Q: What is the target, and where is its binding site?

A: It is a NifU N-terminal domain-containing protein of the NIF iron-sulfur cluster assembly system, from the Terrabacteria group. The site spans several strands and their neighboring helices and loops.

Q: Here is the target sequence: MSAYSDLVRDHFESPRNAGEIADADAVGYQTNPVCGDTMRLTLRMDDERIVAARFQTSGCPAAIAASSVCTEMIRGLSLEQAEALTRDDYTTALGGLPASKMHCSVLAADTVRAAAADYRSRNWP

And here is the starting minibinder, 89 residues long: MEIRIRDGNLLYIYWKMEDIYMMAIWDPETENWFRLYVVDNKATLYYDDPDSTEGVEFDFPAENEEEIRRKGFAVVREAYEAQKALERQ

Backbone model:
Amino acid sequence: MSAYSDLVRDHFESPRNAGEIADADAVGYQTNPVCGDTMRLTLRMDDERIVAARFQTSGCPAAIAASSVCTEMIRGLSLEQAEALTRDDYTTALGGLPASKMHCSVLAADTVRAAAADYRSRNWP
Amino acid sequence: MEIRIRDGNLLYIYWKMEDIYMMAIWDPETENWFRLYVVDNKATLYYDDPDSTEGVEFDFPAENEEEIRRKGFAVVREAYEAQKALERQ
Repeated sequence: MSAYSDLVRDHFESPRNAGEIADADAVGYQTNPVCGDTMRLTLRMDDERIVAARFQTSGCPAAIAASSVCTEMIRGLSLEQAEALTRDDYTTALGGLPASKMHCSVLAADTVRAAAADYRSRNWP
Repeated sequence: MEIRIRDGNLLYIYWKMEDIYMMAIWDPETENWFRLYVVDNKATLYYDDPDSTEGVEFDFPAENEEEIRRKGFAVVREAYEAQKALERQ
């Protein structure tokens, strides 16, 4: 029996929006200090809405899958809407995660918040 | 930078960010995930158990990215083949 849902395996094996956006409007970067999983998120913004998102994540299948689904879920959202997504939203979108892997959805949520903070810092005075 | 290559049933993944390199092999049938991280001529090899945070550390001398990638995948492939041999017993 698989440790991962079909959605996790799909997003891990065929990730959406992998890569980076050149001259991105915002960059989020987070590392999980326990396992070293790392996510970098680059965003293209239009009037505070996310029009494109790309990720680079090193880690376990759950971390990569959470990053992949995250880029799909935040596209079209305002930064406020994207920041409102929780780890549970990403976990649910993936059809669940093993209990030991719930922190992978936290990484995605934290990285979105970091990208939002970066955008605001660039666009203040 | 990330590169993904399927060769037969296996997925080979190369990932690089700044001075951190990762080479990994995923077997979708067994869900075995072997990954090697290289930083500053040191390597850490993880035999992916969903709950494991322990890795095997060793010296990894390399002069450039191509050598890191080539030697790194050789290490990960050897780990995969060793695990495959044990599973056949």

How should I read the comparisons?

A: The structures are modeled, and every binding effect is a prediction rather than a measurement. Each variant adds binder mutations to the incumbent, the best design so far, and is compared with it. The starting design has no reliable placement on the target.

Q: Is there any binding benefit from W26L with W33Y?

A: No predicted benefit, and no harm. These mutations shrink tryptophans on binder strands 3 and 4, but placement stays uncertain, so contacts cannot explain the result. Neither is kept.

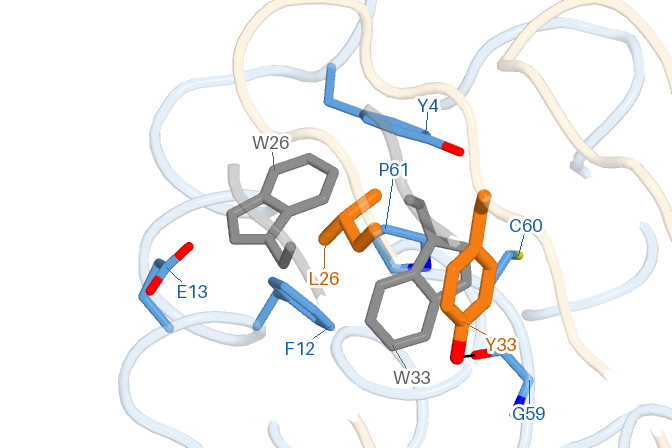
W26L and W33Y near target Y4, F12, E13 and P61, with old side chains gray, new ones orange and target residues blue. In every panel, a dashed line is a polar contact in that particular model; the description keeps to bonds found in a majority of the models.

Q: Suppose someone swaps in W15K. Would that be an upgrade for binding?

A: No, a predicted downgrade. A flexible, positive side chain replaces an aromatic one on strand 2. Charge may be unwelcome there, though neither design docks clearly enough to tell. W15 stays.

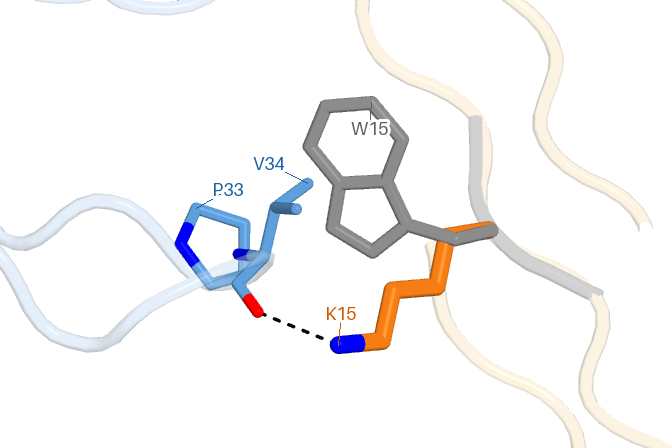
W15K near target P33 and V34, with the old binder laid onto the new pose.

Q: Is R4Y with E18M likely to strengthen binding?

A: No, it is predicted to be neutral. Removing a positive charge from strand 1 and a negative one from a loop leaves the binder without a settled position. The starting design remains the incumbent.

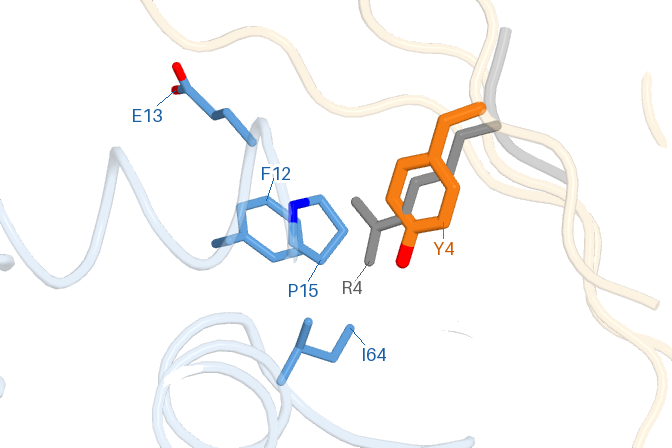
R4Y near target F12, E13, P15 and I64.

Q: Should D51A be considered a gain-of-binding variant?

A: No, modeled binding is about the same. The loop loses an acid, and the alanine only grazes target S100, with no dependable earlier contacts for comparison. D51 stays.

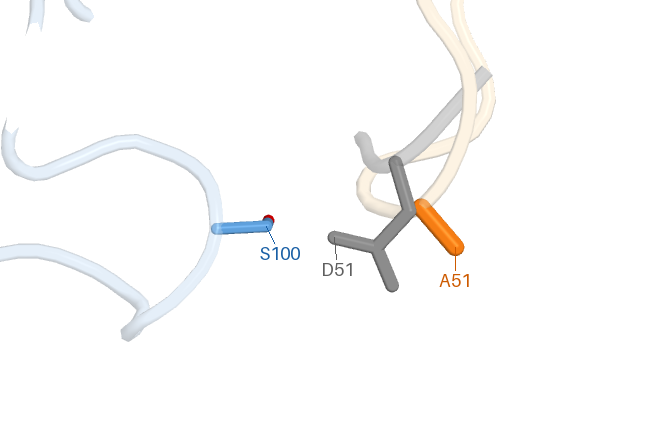
D51A beside target S100.

Q: Would you label W15L a gain, a loss or neutral for binding?

A: A large predicted gain. Where the starting design has no defined interface, L15 on strand 2 rests against target strand residues Q56, T57 and S58. Leucine plausibly fits because it is nonpolar, unlike lysine, and less bulky than tryptophan. This variant becomes the incumbent.

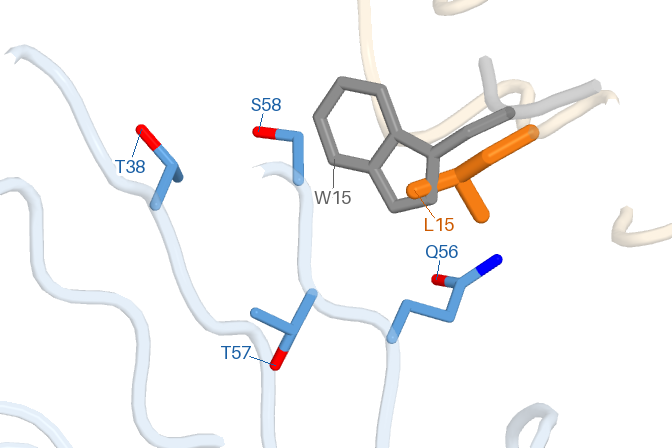
W15L with target T38, Q56, T57 and S58.

Q: Does W33M raise, lower or preserve binding to the target?

A: It raises predicted binding greatly. On strand 4, methionine keeps tryptophan's packing against target F12, C60 and P61 but gives up its hydrogen bond to the target G59 backbone. Binder R35 and Y37 lose their bonds to that backbone too, and binder E18 leaves target Y29.

In exchange, binder E31 gains packing and a hydrogen bond with target Y4, and binder Y46 meets target C35. A slimmer, flexible side chain may let the binder settle better around this nonpolar patch. W33M is carried forward.

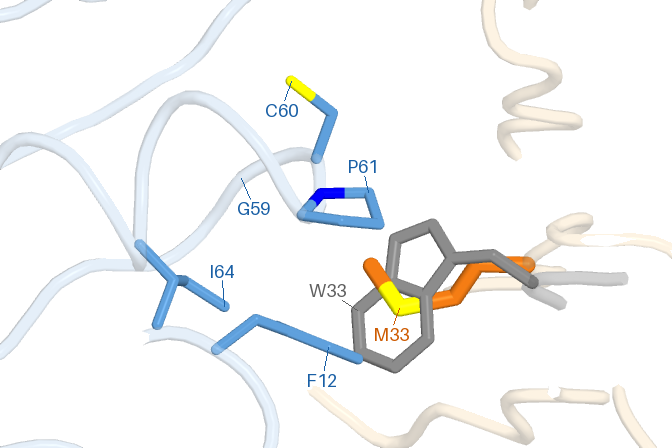
W33M among target F12, G59, C60, P61 and I64.

Q: Any binding benefit from W26R with S52N?

A: None, the pair is a severe predicted liability. In the incumbent, W26 on strand 3 lies against target Y4, F12, E13 and P61 and hydrogen-bonds to that glutamate, while the backbone of binder S52 bonds to target K101. The variant has no trustworthy placement. Putting a charge into a largely nonpolar patch is a plausible cause, but the two effects cannot be separated. Both mutations are dropped.

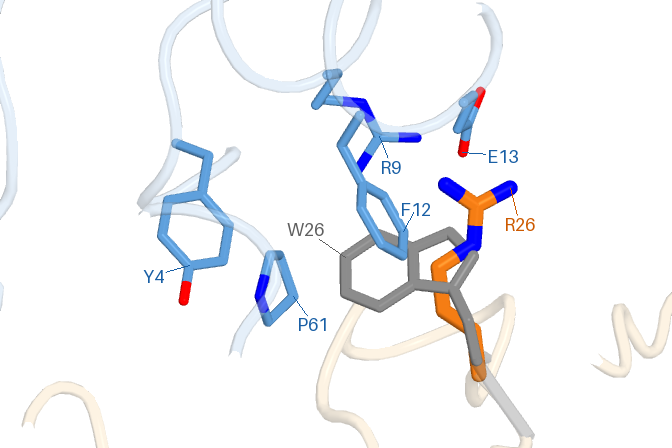
W26R near target Y4, F12, E13 and P61, with the variant laid onto the earlier design's pose.

Q: Suppose M22A and W26F go in together. Is that an upgrade?

A: No, a downgrade in the predictions. On strand 3, A22 scarcely reaches target S58, which methionine covers. F26 retains target F12 and P61 but loses Y4 and E13, and the backbone bond from binder K16 to target Q56 disappears. Both smaller side chains cover less surface, so either could be responsible. The incumbent stands.

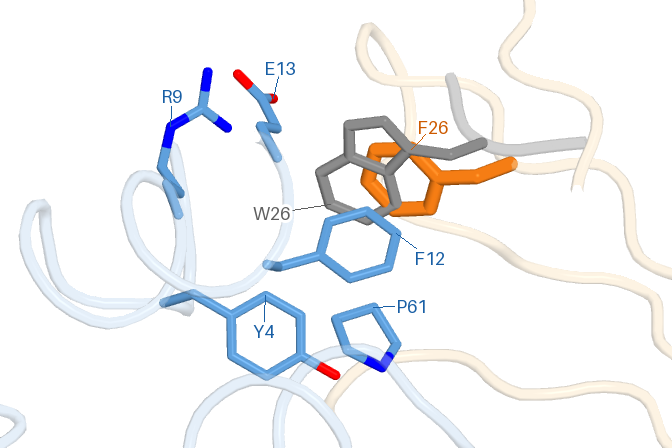
W26F with target Y4, F12, E13 and P61.

Q: Is W26Y alone likely to strengthen binding?

A: No, it is expected to be neutral. Tyrosine still contacts target F12, E13 and P61, though it loses target Y4 and the hydrogen bond, while binder L11 picks up target F12. Another large aromatic ring seems adequate here. W26 stays.

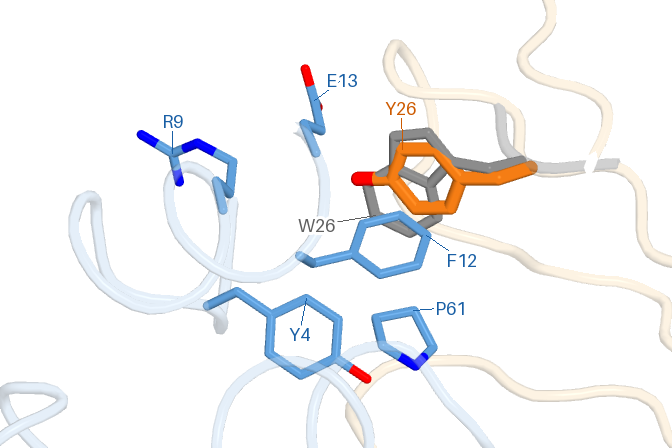
W26Y with target Y4, F12, E13 and P61.

Q: Should R35M count as a gain-of-binding variant?

A: No, computed binding is neutral. Arginine on strand 4 forms a salt bridge with target D37 and touches target G59, whereas methionine leans on target C60. Binder Y37 gains hydrogen bonds to both of arginine's former partners, which may compensate. R35 is retained.

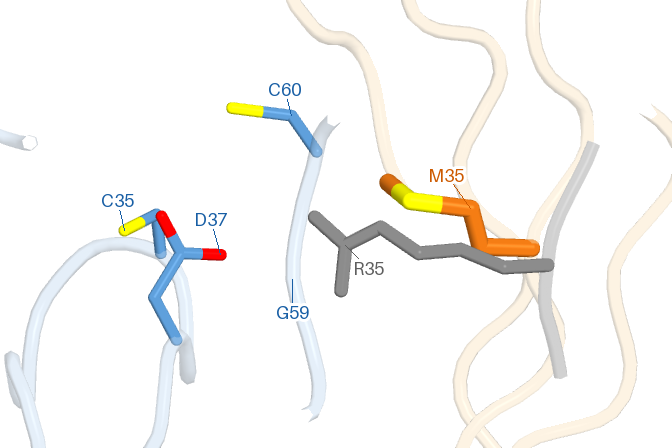
R35M near target C35, D37, G59 and C60.

Q: How would you label E18G: gain, loss or neutral?

A: Neutral, as modeled. The loop glutamate forms a salt bridge with target R40, and glycine makes no lasting contact. Salt bridges often contribute little when water competes for the charges, which may apply here. The mutation is not kept.

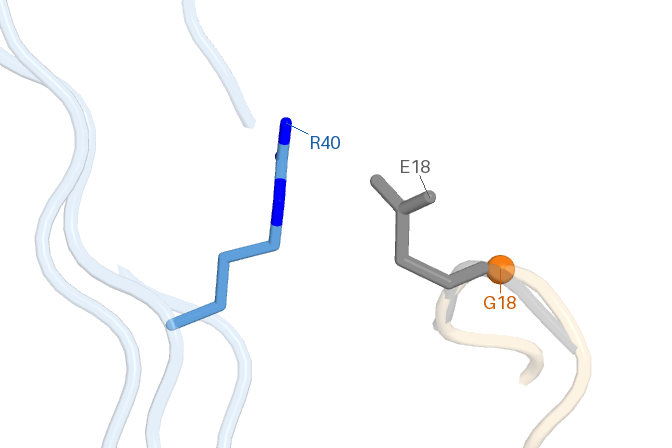
E18G beside target R40.

Q: Does Y37K with D49R raise, lower or preserve binding?

A: It raises predicted binding. On strand 4, position 37 trades packing against target S58 for a hydrogen bond to the target G36 backbone. On strand 5, position 49 bonds to target K101 through its own backbone either way. Binder M17 also gains contact with target Y29 and T57. Lysine's amino group suits a backbone carbonyl, but neither mutation can take the credit alone. Both join the incumbent.

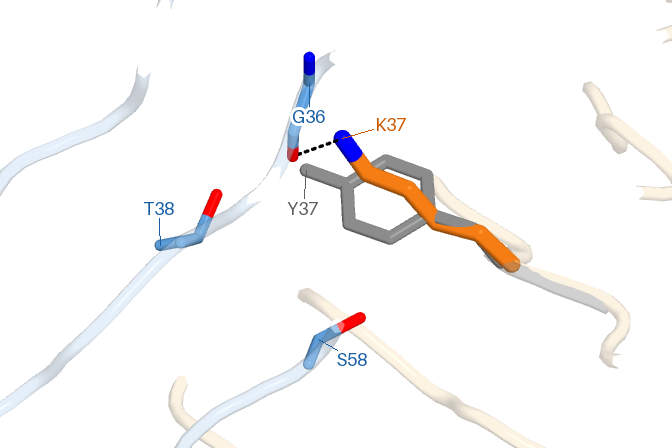
Y37K with target G36, T38 and S58.

Q: Is there any binding benefit from P50Y?

A: No benefit or harm is predicted. The loop proline touches target A3 and Y4, and its backbone bonds to target S100. Tyrosine adds target S2 and P98 but loses that bond, and binder E31 loses hydrogen bonds to target S2 and A3. The changes may cancel out. P50 stays.

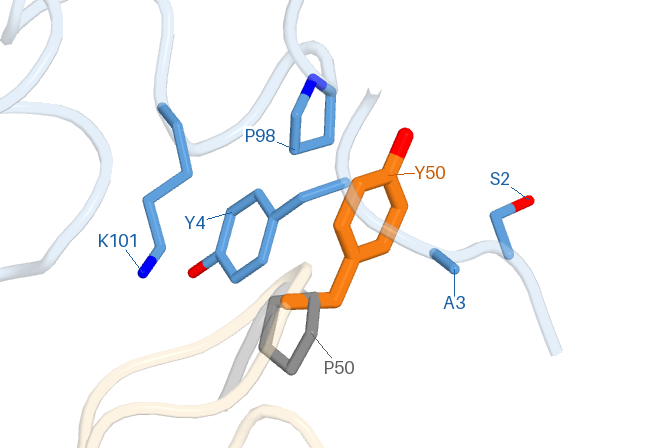
P50Y near target S2, A3, Y4 and P98.

Q: Would swapping in E31L be an upgrade?

A: No, more of a wash in the predictions. Glutamate on strand 4 hydrogen-bonds to target S2 and the backbone of target A3 and Y4, and forms a salt bridge with target R9. Leucine only rests against that arginine. The contacts do not explain why losing so much costs so little. E31 stays.

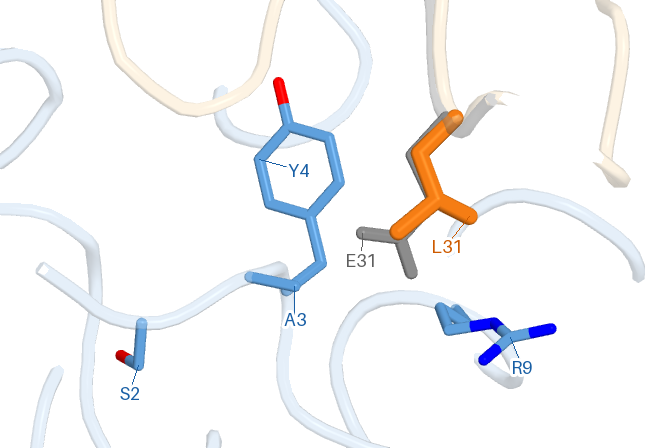
E31L with target S2, A3, Y4 and R9.

Q: Is E18M on its own likely to strengthen binding?

A: No, the prediction is neutral. Methionine keeps the loop's packing against target Y29 and R40 without the salt bridge. Together with the glycine variant, this suggests that the charge at position 18 is dispensable. The incumbent is unchanged.

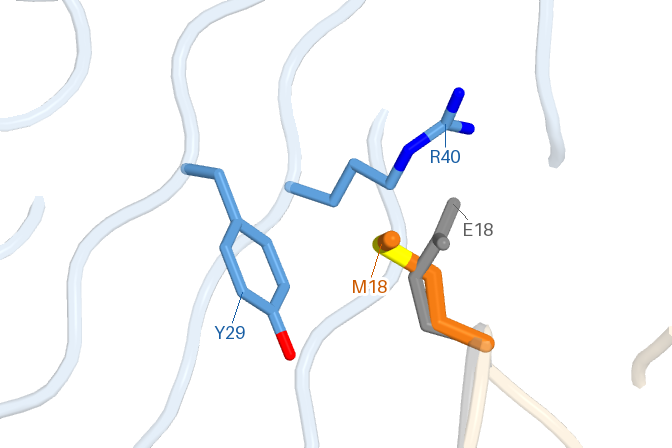
E18M beside target Y29 and R40.

Q: Should M17E with D48K be considered a gain-of-binding variant?

A: No, predicted binding falls sharply. In the incumbent, M17 on strand 2 contacts target Y29, T38, R40, Q56 and T57, while D48 on strand 5 sits against target C60 and P61. The variant no longer docks convincingly. Charging a well-packed position could be costly, as could reversing the charge at 48. Neither mutation is kept.

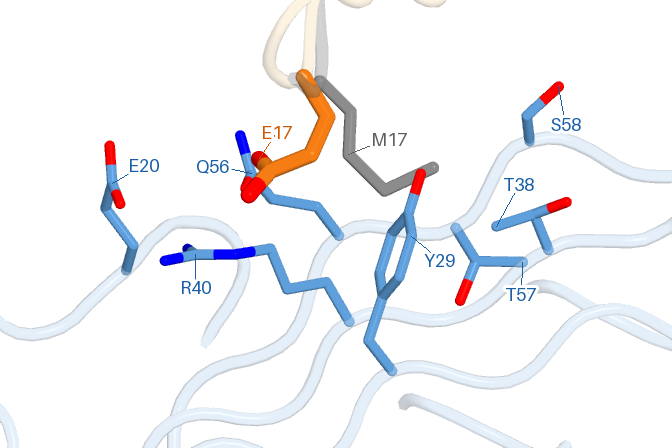
M17E near target Y29, T38, R40, Q56 and T57, with the variant laid onto the earlier design's pose.

Q: Is K16D with M17N a gain, a loss or neutral?

A: A predicted loss. On strand 2, D16 loses the backbone bond to target Q56, and N17 keeps only target R40 among methionine's partners. Binder I20 also parts from target T38. A short polar side chain probably fills methionine's space poorly, which would fit the M17E variant too, although both carry a second mutation. The incumbent holds.

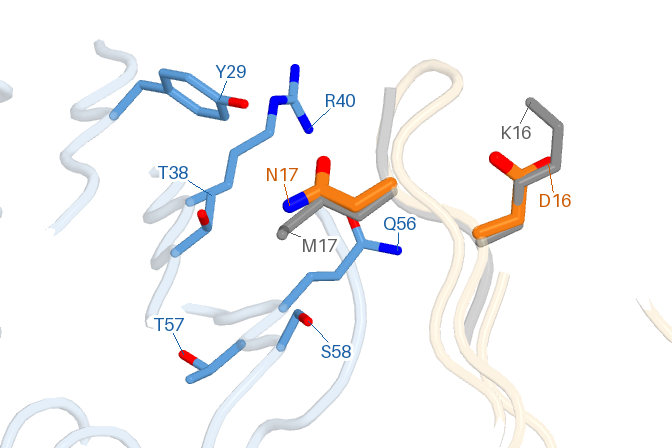
K16D and M17N near target Y29, T38, R40 and Q56.

Q: Does E2D raise, lower or preserve binding?

A: It preserves predicted binding. Either acid on strand 1 merely brushes target A18, so shortening this peripheral side chain probably matters little. E2 stays.

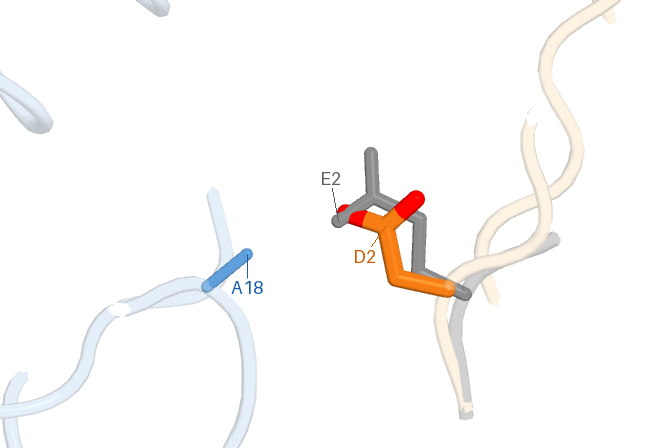
E2D near target A18.

Q: Which design ranks best overall?

A: The one carrying W15L, W33M, Y37K and D49R. Its predicted binding is far better than the starting design's, and its interface is modeled with confidence.

Its sequence is: MEIRIRDGNLLYIYLKMEDIYMMAIWDPETENMFRLKVVDNKATLYYDRPDSTEGVEFDFPAENEEEIRRKGFAVVREAYEAQKALERQ

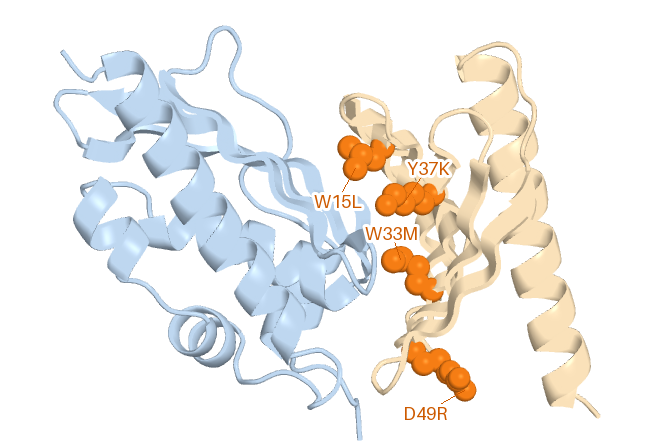
The final complex, with the target pale blue, the binder pale orange and side chains that differ from the start as orange spheres.

Q: What does this target want from a binder?

A: The predictions most clearly favor medium-sized nonpolar side chains over tryptophan at two binder positions: leucine at 15 against target Q56 to S58, and methionine at 33 against target F12, C60 and P61.

With less certainty, because the evidence comes mostly from paired mutations, they favor a large aromatic at 26 over target F12, E13 and P61, and methionine at 17 among the target's strands. They also favor binder K37, which reaches the target G36 backbone, together with binder R49. Backbone hydrogen bonds flank this packing, from binder 16 to target Q56 and from binder 49 through 52 to target S100 and K101.

Binder positions 2, 18, 31, 35 and 50 tolerate the mutations tried, even where a salt bridge is lost. The predictions disfavor lysine at 15, along with the combinations that put charge at 17 or 26 or shorten the packing side chains at 17, 22 and 26.